# Tuning a minibinder against an actinomycete SUKH-3 domain protein

The binder covers a patch of strands and loops on a SUKH-3 domain-containing protein from Actinomycetes. This surface combines a cluster of aromatic and aliphatic side chains, two neighbouring histidines and several charged residues.

Target sequence: MASGQPTQEVLGWLTERGWFPGRDIGEQAEELVRVRLQDSERQGVPLTPVSAAVRFIHTYGMLRLDHPKASGCAWVMKPTIGYDGDAGNIKELGAGLGVELFPVGYEASEFGILLVDGRGRLFHLHHTGGYYLGADAFDAFSRFVEGLPDLDAEDFYVQ

Starting binder, 64 residues: MKRLIKTTADDGVTAEHIVELPDEDILPGNEPDPVVMYDIFYFLYVQFAEANPGKKIRQKSEQL

Modelled complex:
Amino acid sequence: MASGQPTQEVLGWLTERGWFPGRDIGEQAEELVRVRLQDSERQGVPLTPVSAAVRFIHTYGMLRLDHPKASGCAWVMKPTIGYDGDAGNIKELGAGLGVELFPVGYEASEFGILLVDGRGRLFHLHHTGGYYLGADAFDAFSRFVEGLPDLDAEDFYVQ
Amino acid sequence: MKRLIKTTADDGVTAEHIVELPDEDILPGNEPDPVVMYDIFYFLYVQFAEANPGKKIRQKSEQL
């Protein structure tokens, strides 16, 4: 059991969008990780593909997880989408949190980067700030589907 | 494609902008290019933040 227990609403939402228990996109996930890592190396700030993020990409990679109620809001699990200087910003957020972070996708209404740390927590990084999304994938999906407000990542900093 | 972008400070001050994206900035499935959208958001954020120093700012968009 990789995450807490999902609700039937979350399970239905995921399965309608292509997820199923045991889903693994295999070599495609490894290619996504490789490409994103190479991009961070090109930026001069190599990121660490922590195992929790790699597992997340294997499970959820390439899915579009449209919000069930908020039009235009979606988590798009394409970890290779990014922008100039983002590796440095990801590293800075990780330093505040005391963890390594790796990108797993982007959010389609605010166009920030979705991140997973070594503990399996999810975060959102936007130029307006860093945000905590959940303690694990199912927690983050539940909070997203329910429409709970994002928490400031600063509330989770180690200092 | 036209998108409405809202930038809001934590005291309720809000700016709205309608941005028209040309066809080359629209991906298959009528999805705006996320890199283009990020650049637009950043440009609008900087201007709004200069006018609203020290405030927490959120942004969002929707298609019109």

The binder's first helix lies across target I81, Y83, Y106, F111 and H127, while its third strand runs past target S109, H126 and Y131. All structures and binding changes here are computational predictions, not experimental observations. Each variant carries a mutation in the template, meaning the best binder so far.

## 1. Y42N

Binder Y42, in the helix, rests against target H127 and shares a backbone hydrogen bond with it. With asparagine, the design is less likely to bind, by the model. It can no longer be placed reliably on the target, which suggests that the ring helps seat the helix.

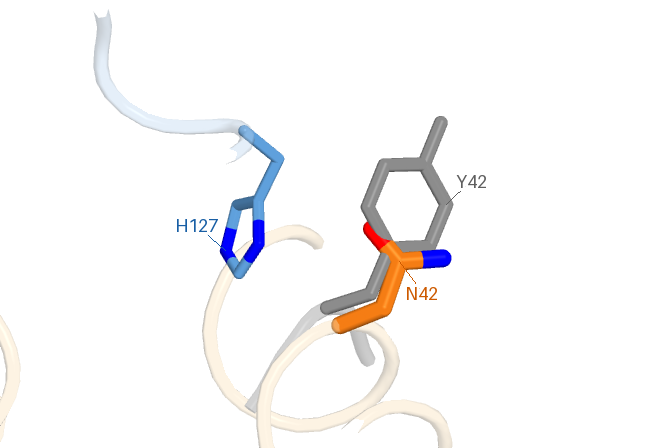
Y42N beside target H127, with the old side chain gray, the new one orange and target residues blue. In every panel, a dashed line is a polar contact in that particular model; the text follows the consensus of the predictions, so the two can differ.

## 2. F41Q

Binder F41, also in the helix, presses against target E110, F111 and H127. The modelled interface improves greatly, and this variant becomes the template. Q41 hydrogen-bonds to the backbone of target E110. Elsewhere, binder R58 gains a hydrogen bond to target Y131, while binder Y42 loses its backbone bond. The site probably prefers a slim amide, which can satisfy polar groups that a phenyl ring merely covers.

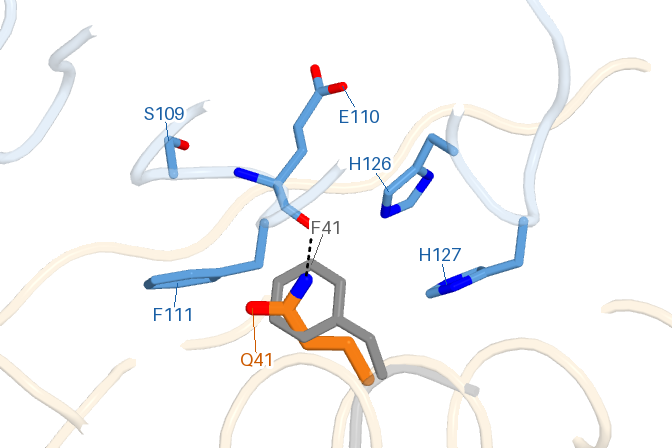
F41Q among target S109, E110, F111, H126 and H127.

## 3. Y45R

Further along the helix, binder Y45 lies on target H127 and T128. Arginine makes the modelled interface deteriorate sharply. It reaches the same partners, so the problem may be chemical: a long, flexible cation is a poor stand-in for a neutral ring.

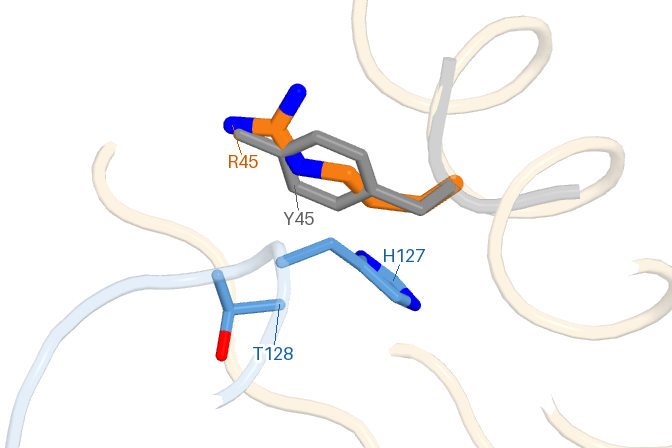
Y45R with target H127 and T128.

## 4. V35S

Binder V35, early in the helix, contacts target Y83. By the model, the serine variant is less likely to bind. S35 only grazes target G82, so a useful hydrophobic contact seems to be lost.

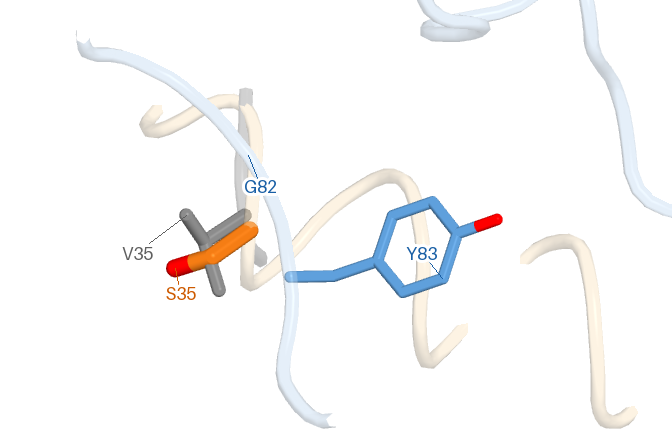
V35S near target G82 and Y83.

## 5. R58Q

From the third strand, binder R58 forms salt bridges with target E110 and D150, and both leans on and hydrogen-bonds to target Y131. The mutation leaves the design far less likely to bind, by the model. Q58 holds no lasting contact, presumably because it lacks both the reach and the charge to engage the carboxylates.

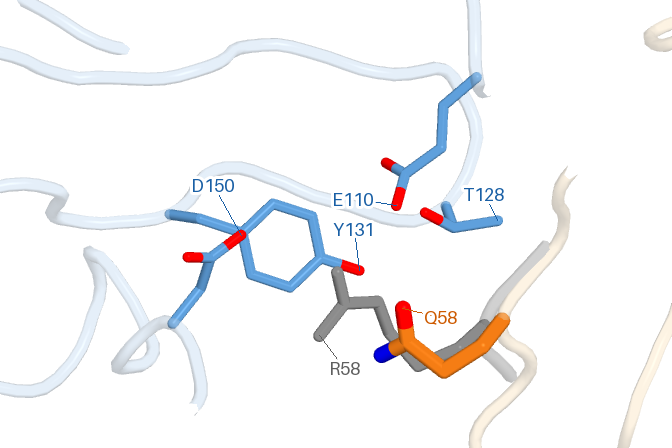
R58Q with target E110, T128, Y131 and D150.

## 6. R3K

Binder R3, in the first strand, just brushes target A108 and F111. The modelled interface deteriorates with lysine. K3 has no stable partner on the target, but such marginal contacts hardly explain the result.

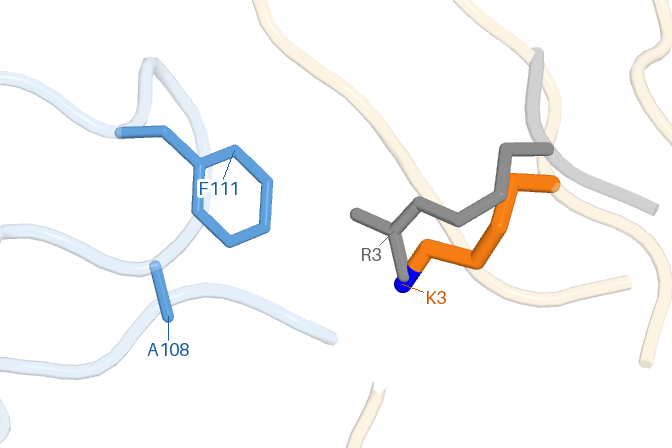
R3K near target A108 and F111.

## 7. Q59L

In the third strand, binder Q59 sits against target H126 and hydrogen-bonds to target H127. Leucine makes binding less likely in the model. It only skims target E110 and H126, and binder R58 loses its hydrogen bond to target Y131. The amide probably helps hold this stretch of strand in position.

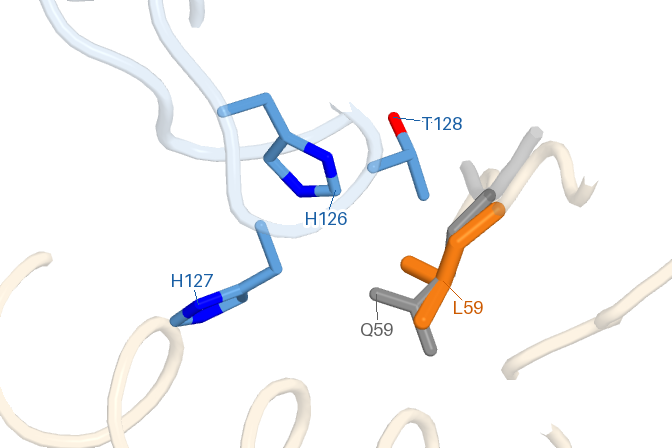
Q59L beside target H126, H127 and T128.

## 8. Y45H

This mutation puts a smaller ring where binder Y45 meets target H127 and T128. The modelled interface deteriorates, though less than with arginine. Histidine keeps both contacts but may cover them less fully than tyrosine.

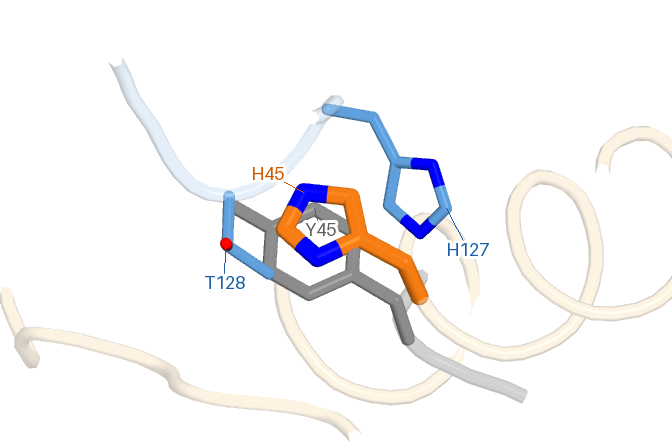
Y45H with target H127 and T128.

## 9. S61E

Binder S61, in the third strand, pairs backbone to backbone with target S109, and its hydroxyl also bonds to that backbone. The glutamate variant is much less likely to bind, by the model. The main-chain pairing survives, but the side chain now merely rests on S109, while binder Q41 gains contact with target E110 and a hydrogen bond to target H126. A larger, charged group probably fits poorly where the backbones come so close.

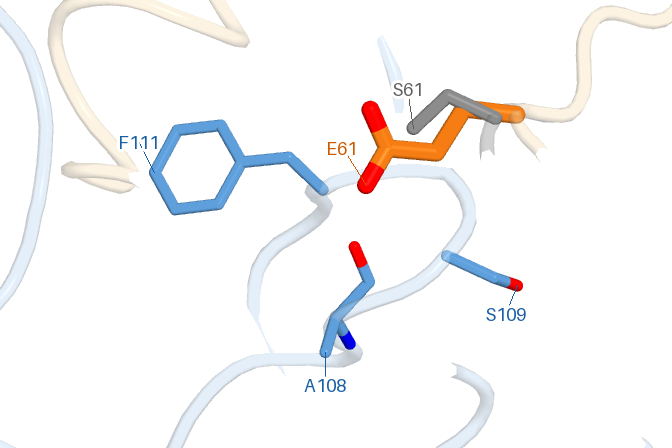
S61E beside target A108, S109 and F111.

## 10. Q41Y

In the template, binder Q41 hydrogen-bonds to the backbone of target E110. With tyrosine, the modelled interface deteriorates severely. No dependable binding position emerges. Taken with the original phenylalanine, this suggests that a bulky ring suits the site poorly, even with a hydroxyl attached.

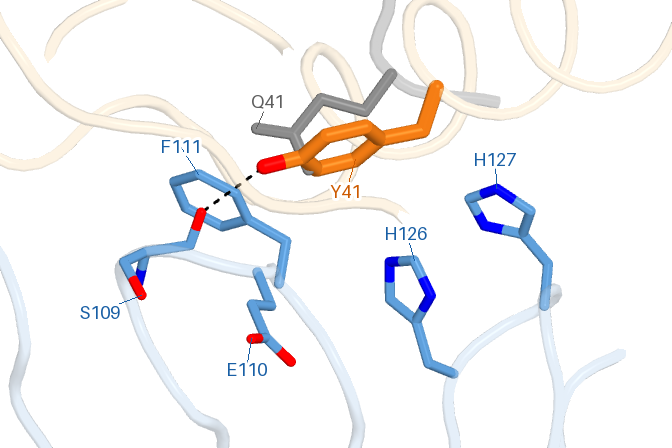
Q41Y among target S109, E110, F111, H126 and H127.

## 11. M37Y

Binder M37 extends from the helix onto target F111. Binding becomes far less likely in the model, and the binder's placement turns uncertain. Flexible methionine may adapt to a space that cannot take a rigid ring.

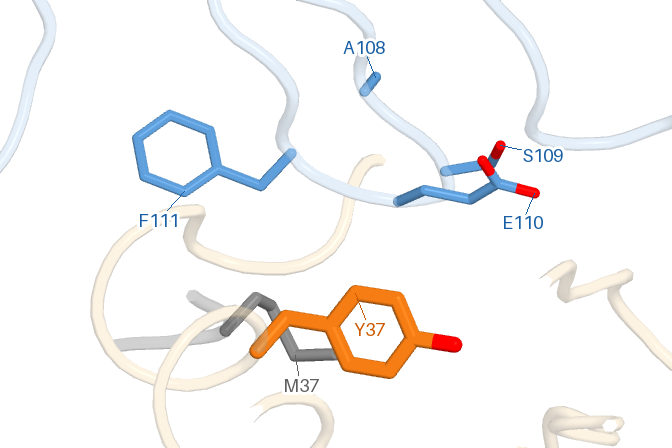
M37Y near target A108, S109, E110 and F111.

## 12. Y45K

Lysine replaces the ring of binder Y45 over target H127 and T128. The result is a large deterioration of the modelled interface. K45 touches target H127 and bonds to its backbone but loses T128. As with arginine, a long cationic chain appears unwelcome here.

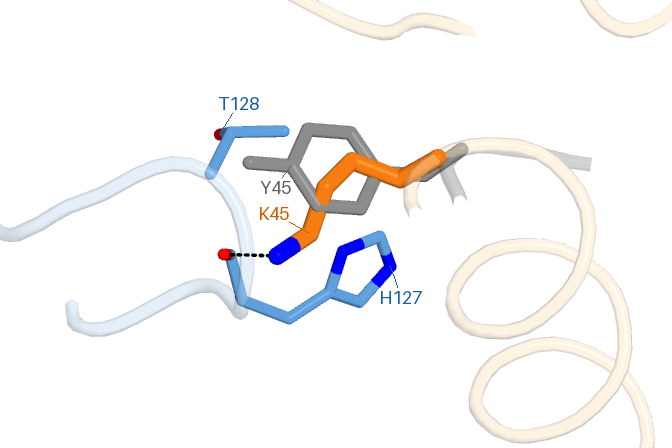
Y45K with target H127 and T128.

## 13. K60F

Binder K60, in the third strand, makes only glancing contact with target S109 and E110. The modelled interface is essentially unchanged, and the template keeps lysine. F60 just brushes target S109, so this side chain probably contributes little.

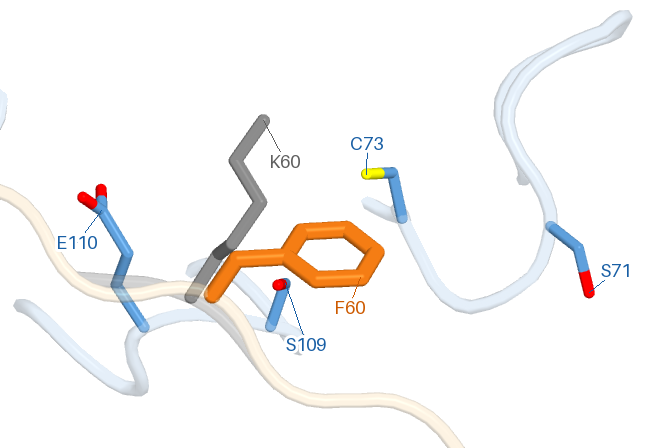
K60F near target S71, C73, S109 and E110.

## 14. R3M

Methionine removes the charge of binder R3, at the fringe of target A108 and F111. This variant is more likely to bind, by the model, and becomes the template, with F41Q retained. M3 itself makes no persistent target contact. Binder Q41 shifts its hydrogen bond from the backbone of target E110 to that of S109, settles against E110 and also bonds to target H126. Binder S61 loses its side-chain bond to target S109. The benefit may be indirect, since the contacts at position 3 do not explain why methionine and lysine differ.

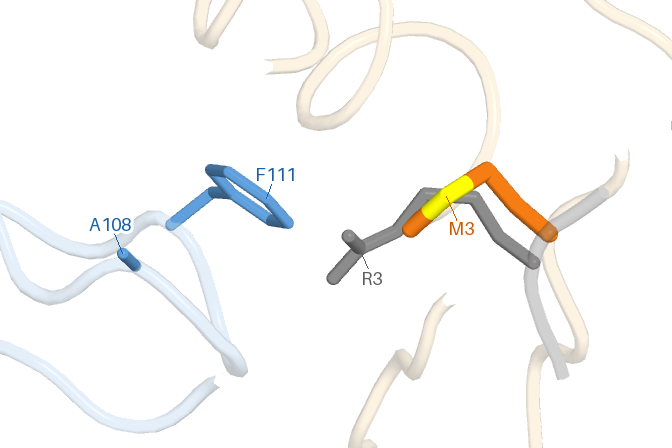
R3M near target A108 and F111.

## 15. I57H

Binder I57, in the third strand, nestles against target T128. Histidine causes the modelled interface to deteriorate steeply. It only grazes target T128 and Y131, suggesting that a flat, polar ring cannot reproduce the fit of the branched aliphatic chain.

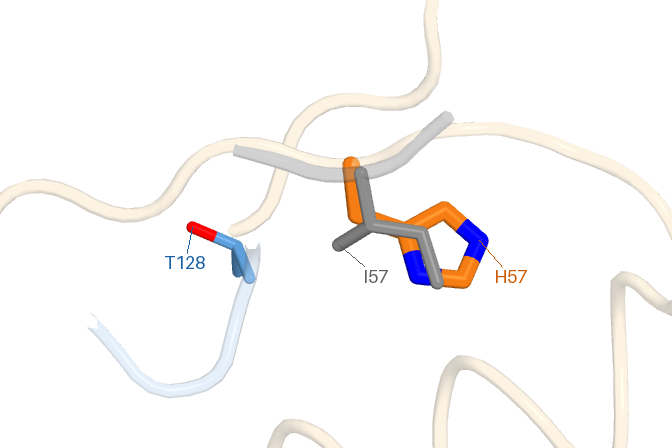
I57H beside target T128.

## 16. R58Q

In the template carrying R3M, binder R58 still engages target E110, D150 and Y131. Once again the glutamine variant is much less likely to bind, by the model. Q58 makes just a faint contact with target T128. The same result in both backgrounds strengthens the inference that the arginine's network anchors the strand.

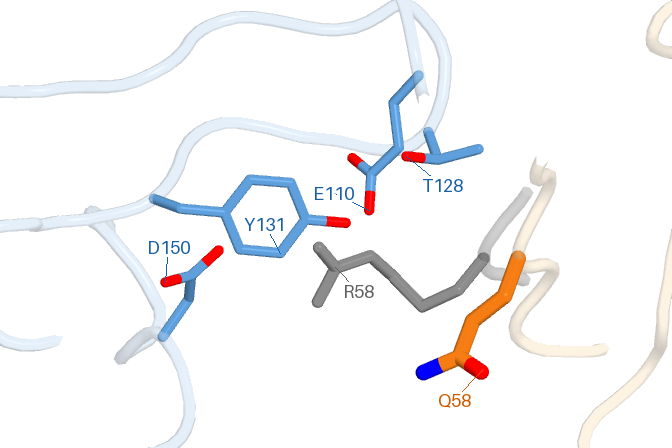
R58Q with target E110, T128, Y131 and D150.

## 17. P34V

Near the start of the helix, binder P34 tucks against target I81, Y106 and F111. The modelled interface deteriorates greatly. Valine touches the same residues, so the contacts give no explanation; proline's ring may fit more closely or help fix the first helical turn.

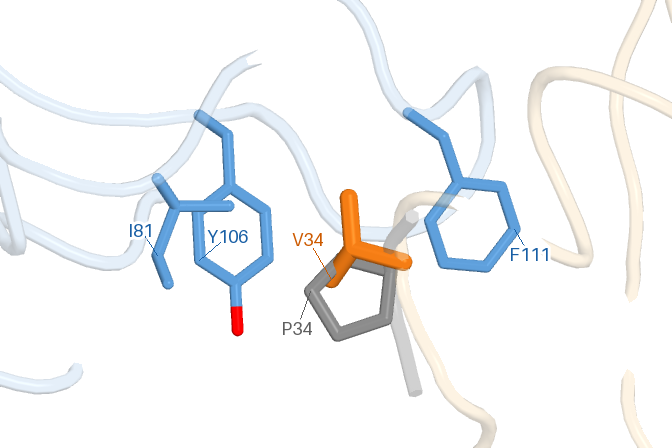
P34V among target I81, Y106 and F111.

## 18. Y45N

A short amide takes the place of binder Y45 against target H127 and T128. The design is less likely to bind, by the model. N45 touches and hydrogen-bonds to target H127, and binder Y42 regains its backbone bond there, but contact with target T128 disappears. The added bonds apparently do not repay the loss of the ring's broad surface.

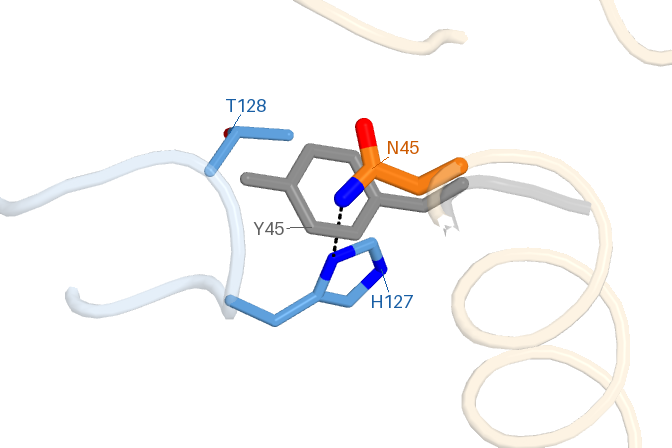
Y45N with target H127 and T128.

## What this target wants from a binder

The best design is F41Q+R3M, which by the model is far more likely to bind than the starting design and has a confidently predicted interface.

Final sequence: MKMLIKTTADDGVTAEHIVELPDEDILPGNEPDPVVMYDIQYFLYVQFAEANPGKKIRQKSEQL

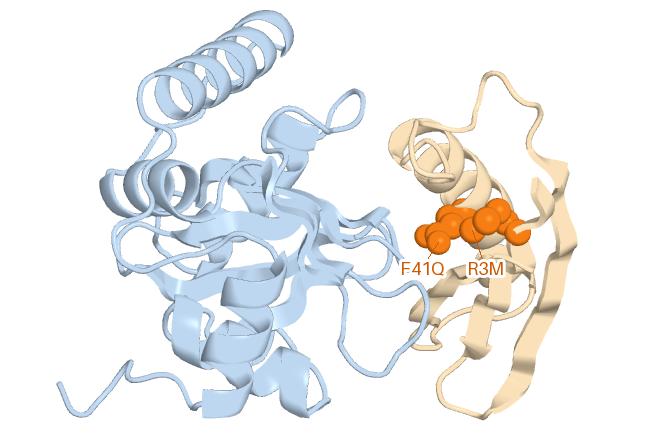
The final complex, with the target pale blue, the binder pale orange and the F41Q+R3M side chains as orange spheres.

Along the binder's helix, the predictions favor P34, V35 and M37 against the target's hydrophobic cluster, and tyrosines at 42 and 45 around target H127. At binder position 41 they favor glutamine, which can hydrogen-bond to the target's loop backbone and H126.

On the binder's third strand, they favor branched I57 on target T128, cationic R58 reaching target E110, D150 and Y131, an amide at 59 by the histidines, and small S61 beside target S109. Binder Y38 on target Y83 and H127, and the salt bridges from binder E31 and K56 to target R64 and D152 respectively, complete the interface but are untested. At the binder's periphery, methionine is preferred at 3, and position 60 tolerates phenylalanine.

The predictions argue against aromatic rings at binder positions 37 and 41, long cations at 45, glutamate at 61, and trading a well-fitted hydrophobic contact for a small polar side chain at 35, 42 or 45.